# Reshaping a nanobody against an HxlR family regulator

An alanine at the end of a target helix offered little side chain to grip, yet the starting nanobody reached its backbone with hydrogen bonds. The target was an HxlR family transcriptional regulator from Micrococcales, possibly just one domain of it. All structures and outcomes here were computed by a prediction model, with nothing measured in a lab.

Target sequence: MSTYGQFCGVARALDVVGERWTLLLVRELLVAPRRFTDLRDGLPGIAPNLLSRRLTALQDAGVVERRLADRGTVYALTPWGEELRGVVRELVRWAARSMAGGPAPDDAFHPEWLVVAMDALLDDVRTPRPVRVAVHVDGWWGTLDAGPDGVRVATGRPDDRPVDATVSAPGPLLLGVASGAVPFASLATAGLVSGDADAAQAVLAAHV

Starting nanobody: EVQLVESGGGLVQAGGSLRLSCVASGITIINSVLAWYRQPPGNERDWVATIYYGSTTYADSVKGRFTVSRDNAKNTLYLQMNSLEPEDTATYYCWDALREIWGQGTLVTVSS

Folding the sequences together gives this model.
């Protein structure tokens, strides 16, 4: 157990989340409560004993708690752990420029990572009227609900209410558009937008 | 000068296969948003498939039968078409959505 021994908010934060894998573990839990095996699968390359040690450290720090669910124990963020959403959001925004060159050939991509990424990249988006955009990536569905108060990103098919537009695209391309690295027109002219393209643009590319 | 040149079209019987190529010059395709479109006789161009790096998406009418791919070393986009049907008859175009450039097209005719 190492600490920096510094009365500094950055140092205190890193004493809790500064170990390798720890913030990626938080990323997984920001999406949903997870069983141990789900966490391992969402963190390609992590050793199971390391995952166990990281979870124990986060529980001891009050960031993570175990909960009983219908199918056994899941891990979830505590209310204090949920406040790391803002930290993760700023890491996504800060790293976005370094990702402009696109994915490397061996990069993993899990569509559920879009929940955290879109939350971060669309944080400043506002629309004067409610706008609903469905997103479909390789069998995964998400919903972007924009309005005067911001954009909510959720996993799941749109319910029985109509959507203004549907974007069916490769995940890396959606990230490129949301970050401003790729023009929205590249989605629309590549056959990837159905419905109201202006509505989709207002949500995905508002300030780019 | 940037050009996209399609080839590989021709006459094929229903149930058959054909592979189209689109060779790019004046750019590298690795960072582009590339798509295949087709224009059936007397109709507008319809979207077929899109590729961005290694990630692809397809129109419902071609899913499971068509595969888009690319060879970065040859600067070439491919469309592998299997289980062809007469309704697939069209002129096939490649499209660079980032640069907004069309190729000249290559005709595919699927006979019954």
């Amino acid at each position: 157990m190492s600490t920096y021994g510094q009365f500094c908010g950055v140092a205190r934060a890193l004493d809790v989340v500064g170990e390798r894998w720890t913030l990626l573990l938080v990323r997984e839990l920001l999406v949903a409560p997870r069983r141990f095996t789900d966490l391992r699968d969402g963190l390609p390359g992590i050793a199971p004993n390391l995952l166990s040690r990281r979870l124990t450290a986060l529980q001891d720090a009050g960031v993570v708690e175990r909960r009983l669910a219908d199918r056994g124990t899941v891990y979830a963020l505590t209310p204090w752990g949920e406040e790391l959403r803002g930290v993760v959001r700023e890491l996504v925004r800060w790293a976005a420029r370094s990702m402009a060159g696109g994915p490397a050939p061996d990069d993993a991509f899990h569509p559920e990572w879009l929940v955290v990424a879109m939350d971060a990249l669309l944080d400043d988006v506002r629309t004067p009227r409610p706008v609903r955009v469905a997103v479909h990536v390789d069998g995964w569905w998400g919903t972007l609900d924009a309005g005067p108060d911001g954009v909510r990103v959720a996993t799941g098919r749109p319910d029985d209410r109509p959507v203004d537009a549907t974007v069916s695209a490769p995940g890396p391309l959606l990230l490129g558009v949301a970050s401003g690295a790729v023009p929205f027109a590249s989605l629309a002219t590549a056959g990837l937008v159905s419905g109201d393209a202006d509505a989709a643009q207002a949500v995905l590319a508002a300030h780019v | 000068e940037v050009q996209l040149v399609e080839s590989g079209g021709g006459l094929v019987q229903a149930g058959g296969s054909l592979r189209l190529s689109c060779v790019a010059s004046g750019i590298t395709i690795i960072n582009s948003v590339l798509a295949w479109y087709r224009q059936p006789p007397g109709n507008e161009r319809d979207w077929v498939a899109t590729i961005y790096y290694g990630s692809t998406t397809y129109a419902d009418s071609v899913k499971g039968r068509f595969t888009v791919s690319r060879d970065n070393a040859k600067n070439t986009l491919y469309l592998q078409m299997n289980s062809l049907e007469p309704e697939d008859t069209a002129t096939y175009y490649c499209w660079d959505a980032l640069r907004e450039i069309w190729g000249q097209g290559t005709l595919v005719t699927v006979s019954s």

Numbering runs sequentially along each chain, without an antibody scheme. The alanine was target Ala190, held by nanobody Trp47 and Thr50, with target Ser186 and Thr189 on the same helix. Nearby, target Pro170, Pro172 and Leu173 formed a nonpolar patch. At each step, a script made substitutions in the running best, and the variant was compared with it.

## Step 1: S55Y+L98M

Nanobody Ser55, in CDR2, rested against target Pro170, and Leu98, in CDR3, against target Pro183. The variant ranked far better and became the running best.

Tyr55 spread across target Pro103, Pro170 and Pro172, while Met98 only grazed Ala181, Pro183 and Ser186. Aromatic faces stack well on proline rings, which makes the tyrosine a plausible contributor, although neither substitution was tested alone.

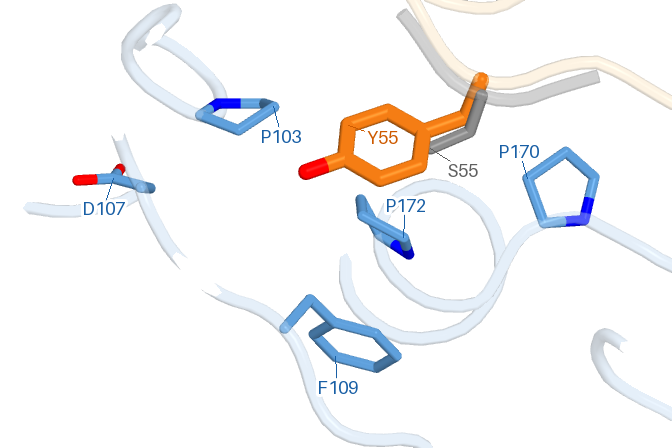
S55Y beside target Pro103, Pro170 and Pro172, with the old side chain gray, the new one orange and target residues blue. Only one of the repeated predictions is pictured each time, with dashes for its possible hydrogen bonds; the text follows the consensus of the predictions, so the two can differ.

## Step 2: V33L+Y52W+M98F

Val33, in CDR1, touched target Leu173 and Ser186. Tyr52, in CDR2, met target Pro172, Leu173 and Val182, and Met98 had only its glancing contacts. By the model, this variant was more likely to bind, and all three substitutions were carried forward.

Leu33 extended to target Ala190, Trp52 covered Pro103, Pro170, Pro172 and Leu173, and Phe98 settled against Leu173 and Ser186. Together they probably buried the nonpolar patch more fully. Nanobody Tyr55 also gained a hydrogen bond to the backbone of target Ser168, while Tyr53 lost its bond to target Gly101.

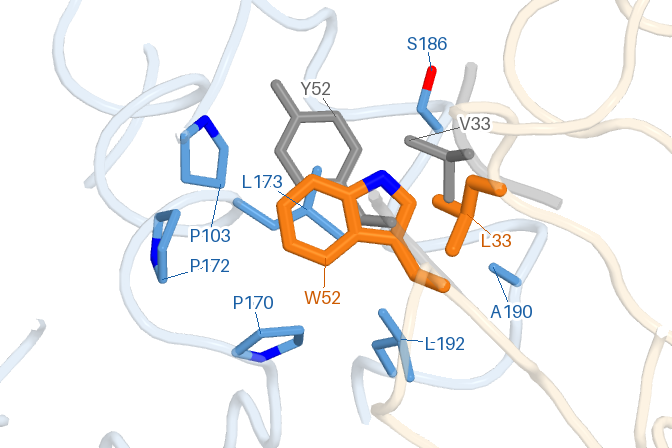
V33L and Y52W with target Pro170, Pro172, Leu173, Ser186 and Ala190.

## Step 3: Y55V+W95N

Besides its bond to Ser168, Tyr55 lay against target Ala169, Pro170 and Leu192. Trp95, in CDR3, leaned on target Thr189 and hydrogen-bonded to its backbone and side chain. The pair was expected to hurt severely and was dropped.

The model could not place the variant reliably. Valine has neither the reach nor the hydroxyl of tyrosine, a possible cause that could not be separated from the change at position 95.

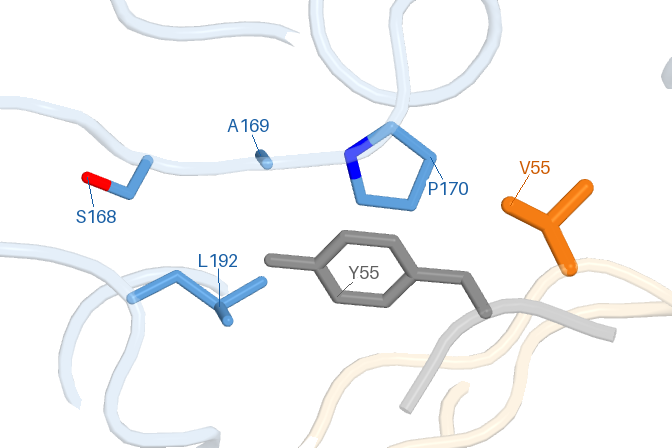
Y55V near target Ser168, Ala169, Pro170 and Leu192.

## Step 4: F98Y

Phe98 sat against target Leu173 and Ser186. Adding a hydroxyl to its ring made the design rank far worse, so phenylalanine stayed.

No trustworthy complex emerged. In this version of the interface, the hydroxyl may have faced nonpolar surface without a partner to replace the water it shed.

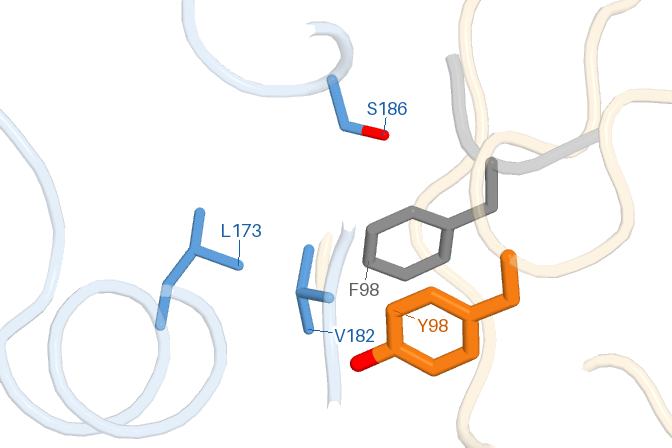
F98Y near target Leu173, Val182 and Ser186.

## Step 5: L33Y+T57I

Leu33 fitted among target Leu173, Ser186 and Ala190, while Thr57, in CDR2, just brushed target Leu192. The model judged the variant much less likely to bind, and it was set aside.

Its placement was uncertain. Tyrosine may have been too bulky for the space leucine filled, though Ile57 could also have contributed.

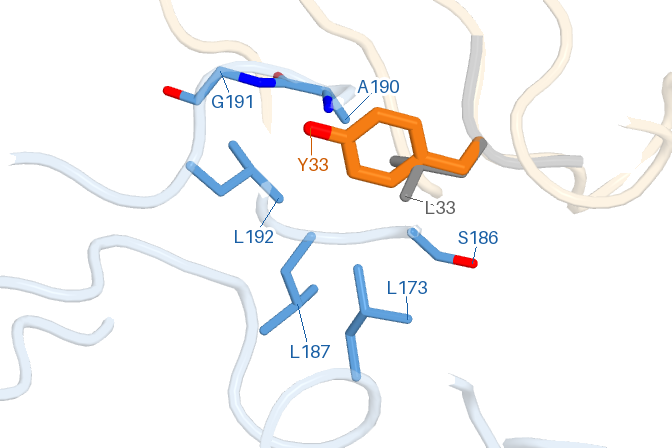
L33Y laid onto the earlier design's pose, near target Leu173, Ser186 and Ala190.

## Step 6: Y55M

Tyr55 linked the backbone of target Ser168 with the surface of Ala169, Pro170 and Leu192. Methionine in its place was expected to hurt badly, and tyrosine was retained.

The model found no convincing arrangement. This lone substitution suggested that a long nonpolar side chain was not enough, perhaps because flexible methionine lacks a broad, rigid face to lay on proline.

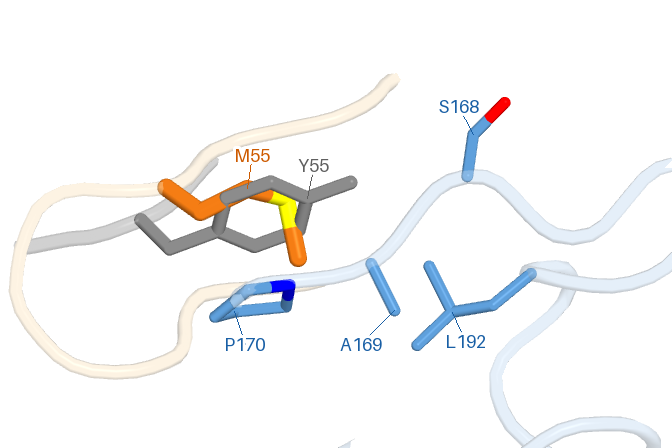
Y55M beside target Ser168, Ala169, Pro170 and Leu192.

## Step 7: T50V+A97Q

Thr50, in CDR2, hydrogen-bonded to the backbone of target Ala190 and touched Leu192. Ala97, in CDR3, lay against target Ser186. This combination ranked far worse and was discarded.

With no dependable structure, two explanations remained open. Valine resembles threonine in shape but cannot make its hydrogen bond, and glutamine may have crowded the target helix.

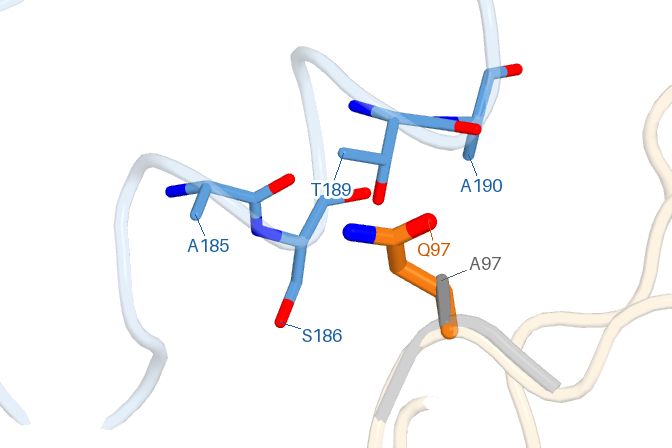
A97Q laid onto the earlier design's pose, beside target Ala185, Ser186, Thr189 and Ala190.

## Step 8: Y55S+W95Q

Tyr55 still spanned target Ser168 to Pro170, and Trp95 still held target Thr189. Replacing both left a design far less likely to bind, by the model, and the running best stood.

The variant could not be positioned with confidence. Serine restored the starting residue and presumably left the tyrosine's surface uncovered, but glutamine's share of the loss was unknown.

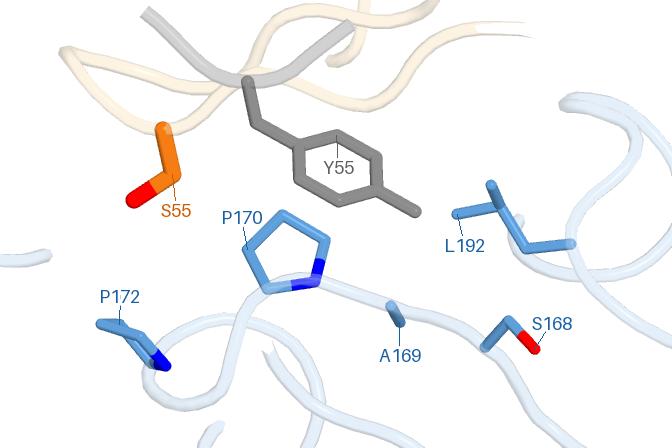
Y55S with target Ser168, Ala169, Pro170, Pro172 and Leu192.

## Step 9: Y55H+A97H+F98Y

Tyr55 covered target Ala169 and Pro170, Ala97 touched target Ser186, and Phe98 met both Ser186 and Leu173. The trio ranked much worse and was not kept.

No reliable binding arrangement was predicted. F98Y had already caused a large drop in this same design, so little could be learned about either histidine.

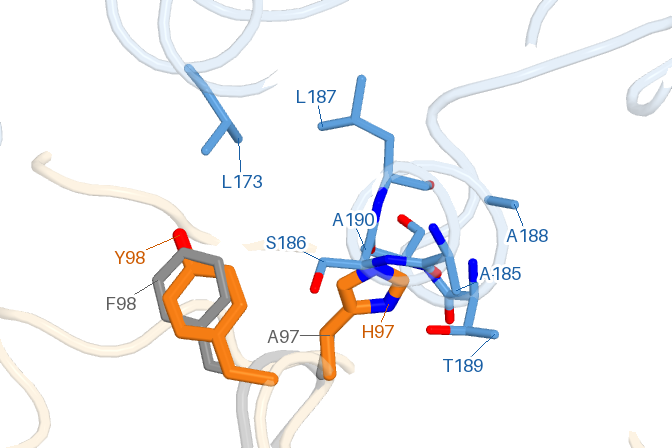
F98Y and A97H laid onto the earlier design's pose, near target Leu173, Ser186, Thr189 and Ala190.

## Step 10: W95T

Trp95 pressed against target Thr189 and hydrogen-bonded to it. The much smaller threonine was expected to help, and this variant became the running best.

Thr95 made only faint contact with Thr189. However, nanobody Tyr37, in the framework, now pressed against that residue, and Ala97 reached target Thr189 and Ala190, while Trp47 lost its side-chain packing against Ala190. Removing the bulky ring probably let its neighbors settle onto the helix. A residue can make good-looking contacts and still be replaceable.

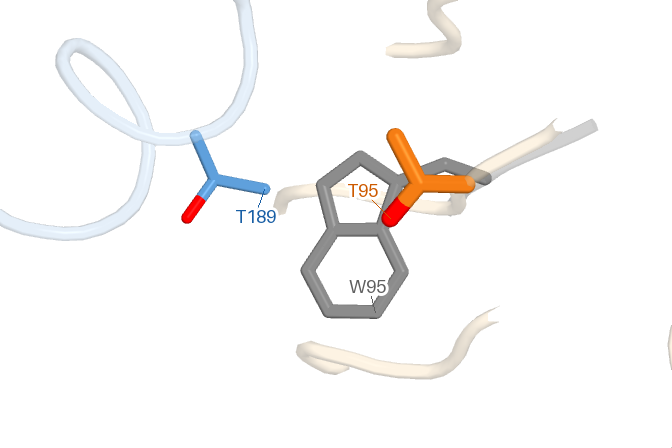
W95T beside target Thr189.

## Step 11: L33V+Y55I+T95I

Leu33 touched target Leu173, Ser186 and Ala190. Tyr55 bonded to target Ser168 and covered Ala169 and Pro170, while Thr95 skimmed target Thr189. The variant ranked far worse and was rejected.

Val33 reached only Ser186. Ile55 lay against target Pro103, Pro170 and Pro172 without the Ser168 bond, and Ile95 stayed marginal. Nanobody Trp52 also lost target Pro170, and Phe98 lost target Leu173. Poorer coverage of the nonpolar patch may have outweighed new contacts around target Ala190, Gly191 and Leu192.

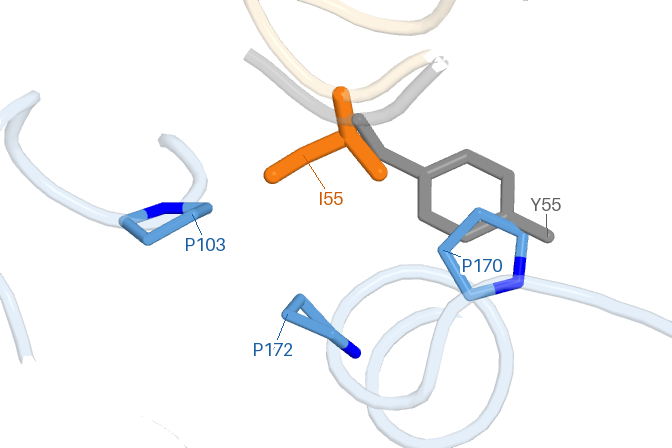
Y55I near target Pro103, Pro170 and Pro172, with the old binder laid onto the new pose.

## Step 12: L33S+E100H

Leu33 bridged target Leu173 and the helix bearing Ala190. Glu100, in CDR3, touched target Thr189 and hydrogen-bonded to it. These substitutions were expected to hurt greatly, and neither was adopted.

The model gave no credible complex. Small, polar serine may have left a gap beside Leu173, although the histidine's effect was not isolated.

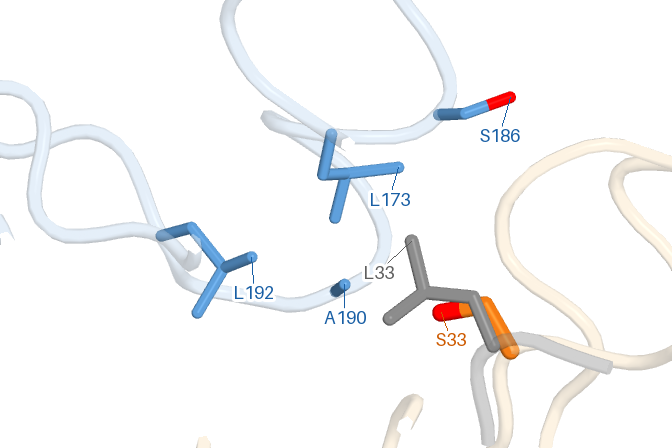
L33S laid onto the earlier design's pose, near target Leu173, Ser186, Ala190 and Leu192.

## Step 13: T50W

Thr50 bonded to the backbone of target Ala190 and rested against Leu192. With tryptophan there, the model rated the design far less likely to bind, so threonine remained.

The complex was too uncertain to read contacts from. The large ring probably did not fit, and it removed a hydroxyl that valine had also lacked in step 7.

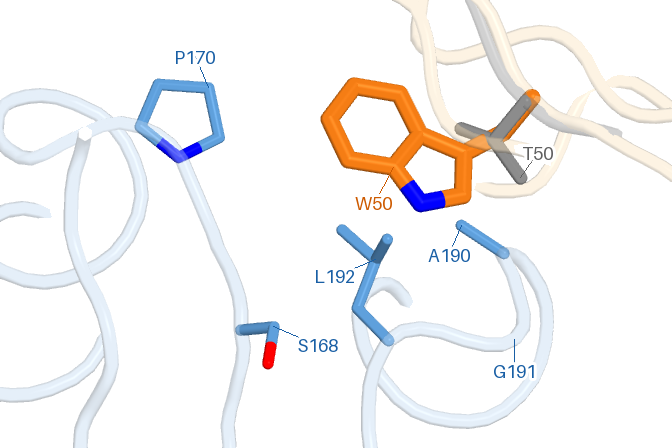
T50W laid onto the earlier design's pose, near target Pro170, Ala190, Gly191 and Leu192.

## Step 14: Y55W+F98Y

Tyr55 held target Ser168, Ala169 and Pro170, and Phe98 now touched target Leu173, Val182 and Ser186. The variant ranked about the same, leaving the running best in place.

Trp55 gave up the hydrogen bond but covered Ser168, Ala169, Pro170 and Leu192, suggesting that a broad ring could suffice. Tyr98 kept only Val182. The contacts did not explain why F98Y was tolerated here after its large cost in step 4; Trp55, the newly present Thr95, or both may have compensated.

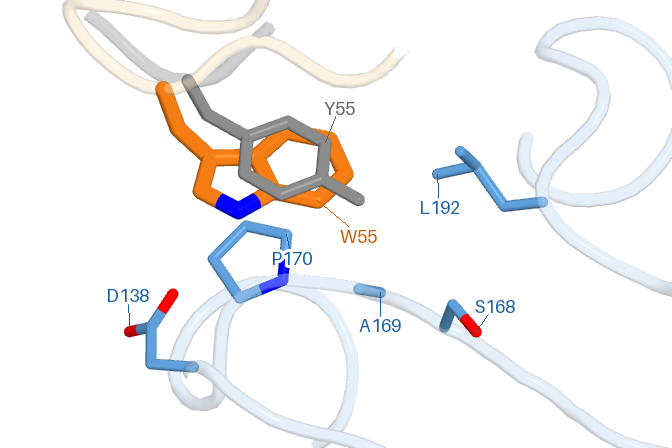
Y55W with target Ser168, Ala169, Pro170 and Leu192.

## Step 15: W52Y+Y55W+E100D

Trp52 covered target Pro170, Pro172 and Leu173, Tyr55 spanned target Ser168 to Pro170, and Glu100 bonded to target Thr189. The trio was expected to make little difference and was not carried forward.

Tyr52 retained Pro170 and Leu173, Trp55 again extended to target Leu192, and the shorter Asp100 only brushed Thr189. The two CDR2 rings seemed able to trade sizes, though offsetting effects could not be excluded.

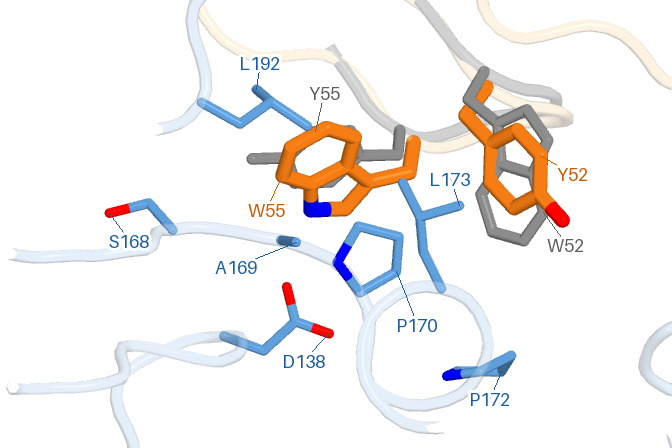
Y55W and W52Y near target Ser168, Pro170, Pro172, Leu173 and Leu192.

## Step 16: A97T

Ala97 nestled against target Ser186, Thr189 and Ala190, with its backbone hydrogen-bonded to Ser186. By the model, the threonine variant was about as likely to bind, and alanine stayed.

Thr97 preserved those contacts, as suits a position that bonds through its backbone. Nanobody Trp47 regained packing against target Ala190, while Glu100 lost contact with target Thr189, hinting that the glutamate's bond was dispensable.

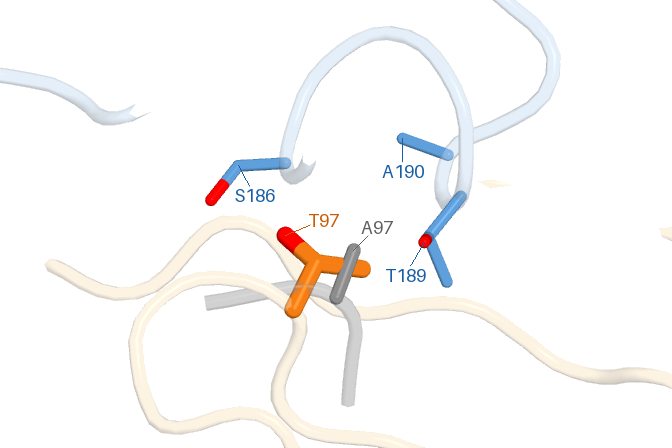
A97T beside target Ser186, Thr189 and Ala190.

## The overall best design

The design from step 10 finished as the best, carrying V33L+Y52W+S55Y+W95T+L98F relative to the start. It ranked far better than the starting nanobody, and its interface was predicted with confidence.

Final nanobody: EVQLVESGGGLVQAGGSLRLSCVASGITIINSLLAWYRQPPGNERDWVATIWYGYTTYADSVKGRFTVSRDNAKNTLYLQMNSLEPEDTATYYCTDAFREIWGQGTLVTVSS

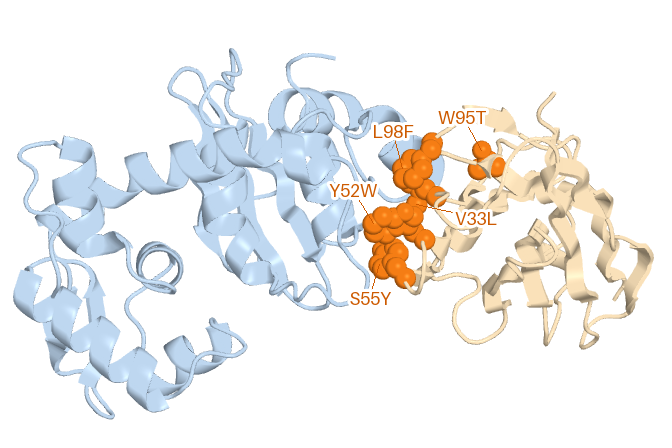
The whole final complex, with the target pale blue, the binder pale orange and side chains that differ from the start as orange spheres.

## What this target wants from a binder

The predictions favored nonpolar cover over target Pro170, Pro172 and Leu173. That meant large aromatic rings at nanobody positions 52 and 55, with leucine at 33 and phenylalanine at 98 bridging Leu173 and Ser186. Tyrosine at 55 also reached the target backbone, but tryptophan appeared workable.

Around target Thr189 and Ala190, the predictions favored a close fit and hydrogen bonds to the backbone, supplied by nanobody Tyr37, Trp47 and Thr50. Compact residues suited this region: threonine at 95, and alanine or threonine at 97. Glu100 appeared less important.

The clearest things to avoid, by the model, were tryptophan at 50, methionine at 55 and, in at least one setting, tyrosine at 98. Small or branched residues at 55, replacements for Leu33 and larger residues such as glutamine or histidine at 97 also accompanied large predicted losses, but only in combinations, so those warnings were less certain.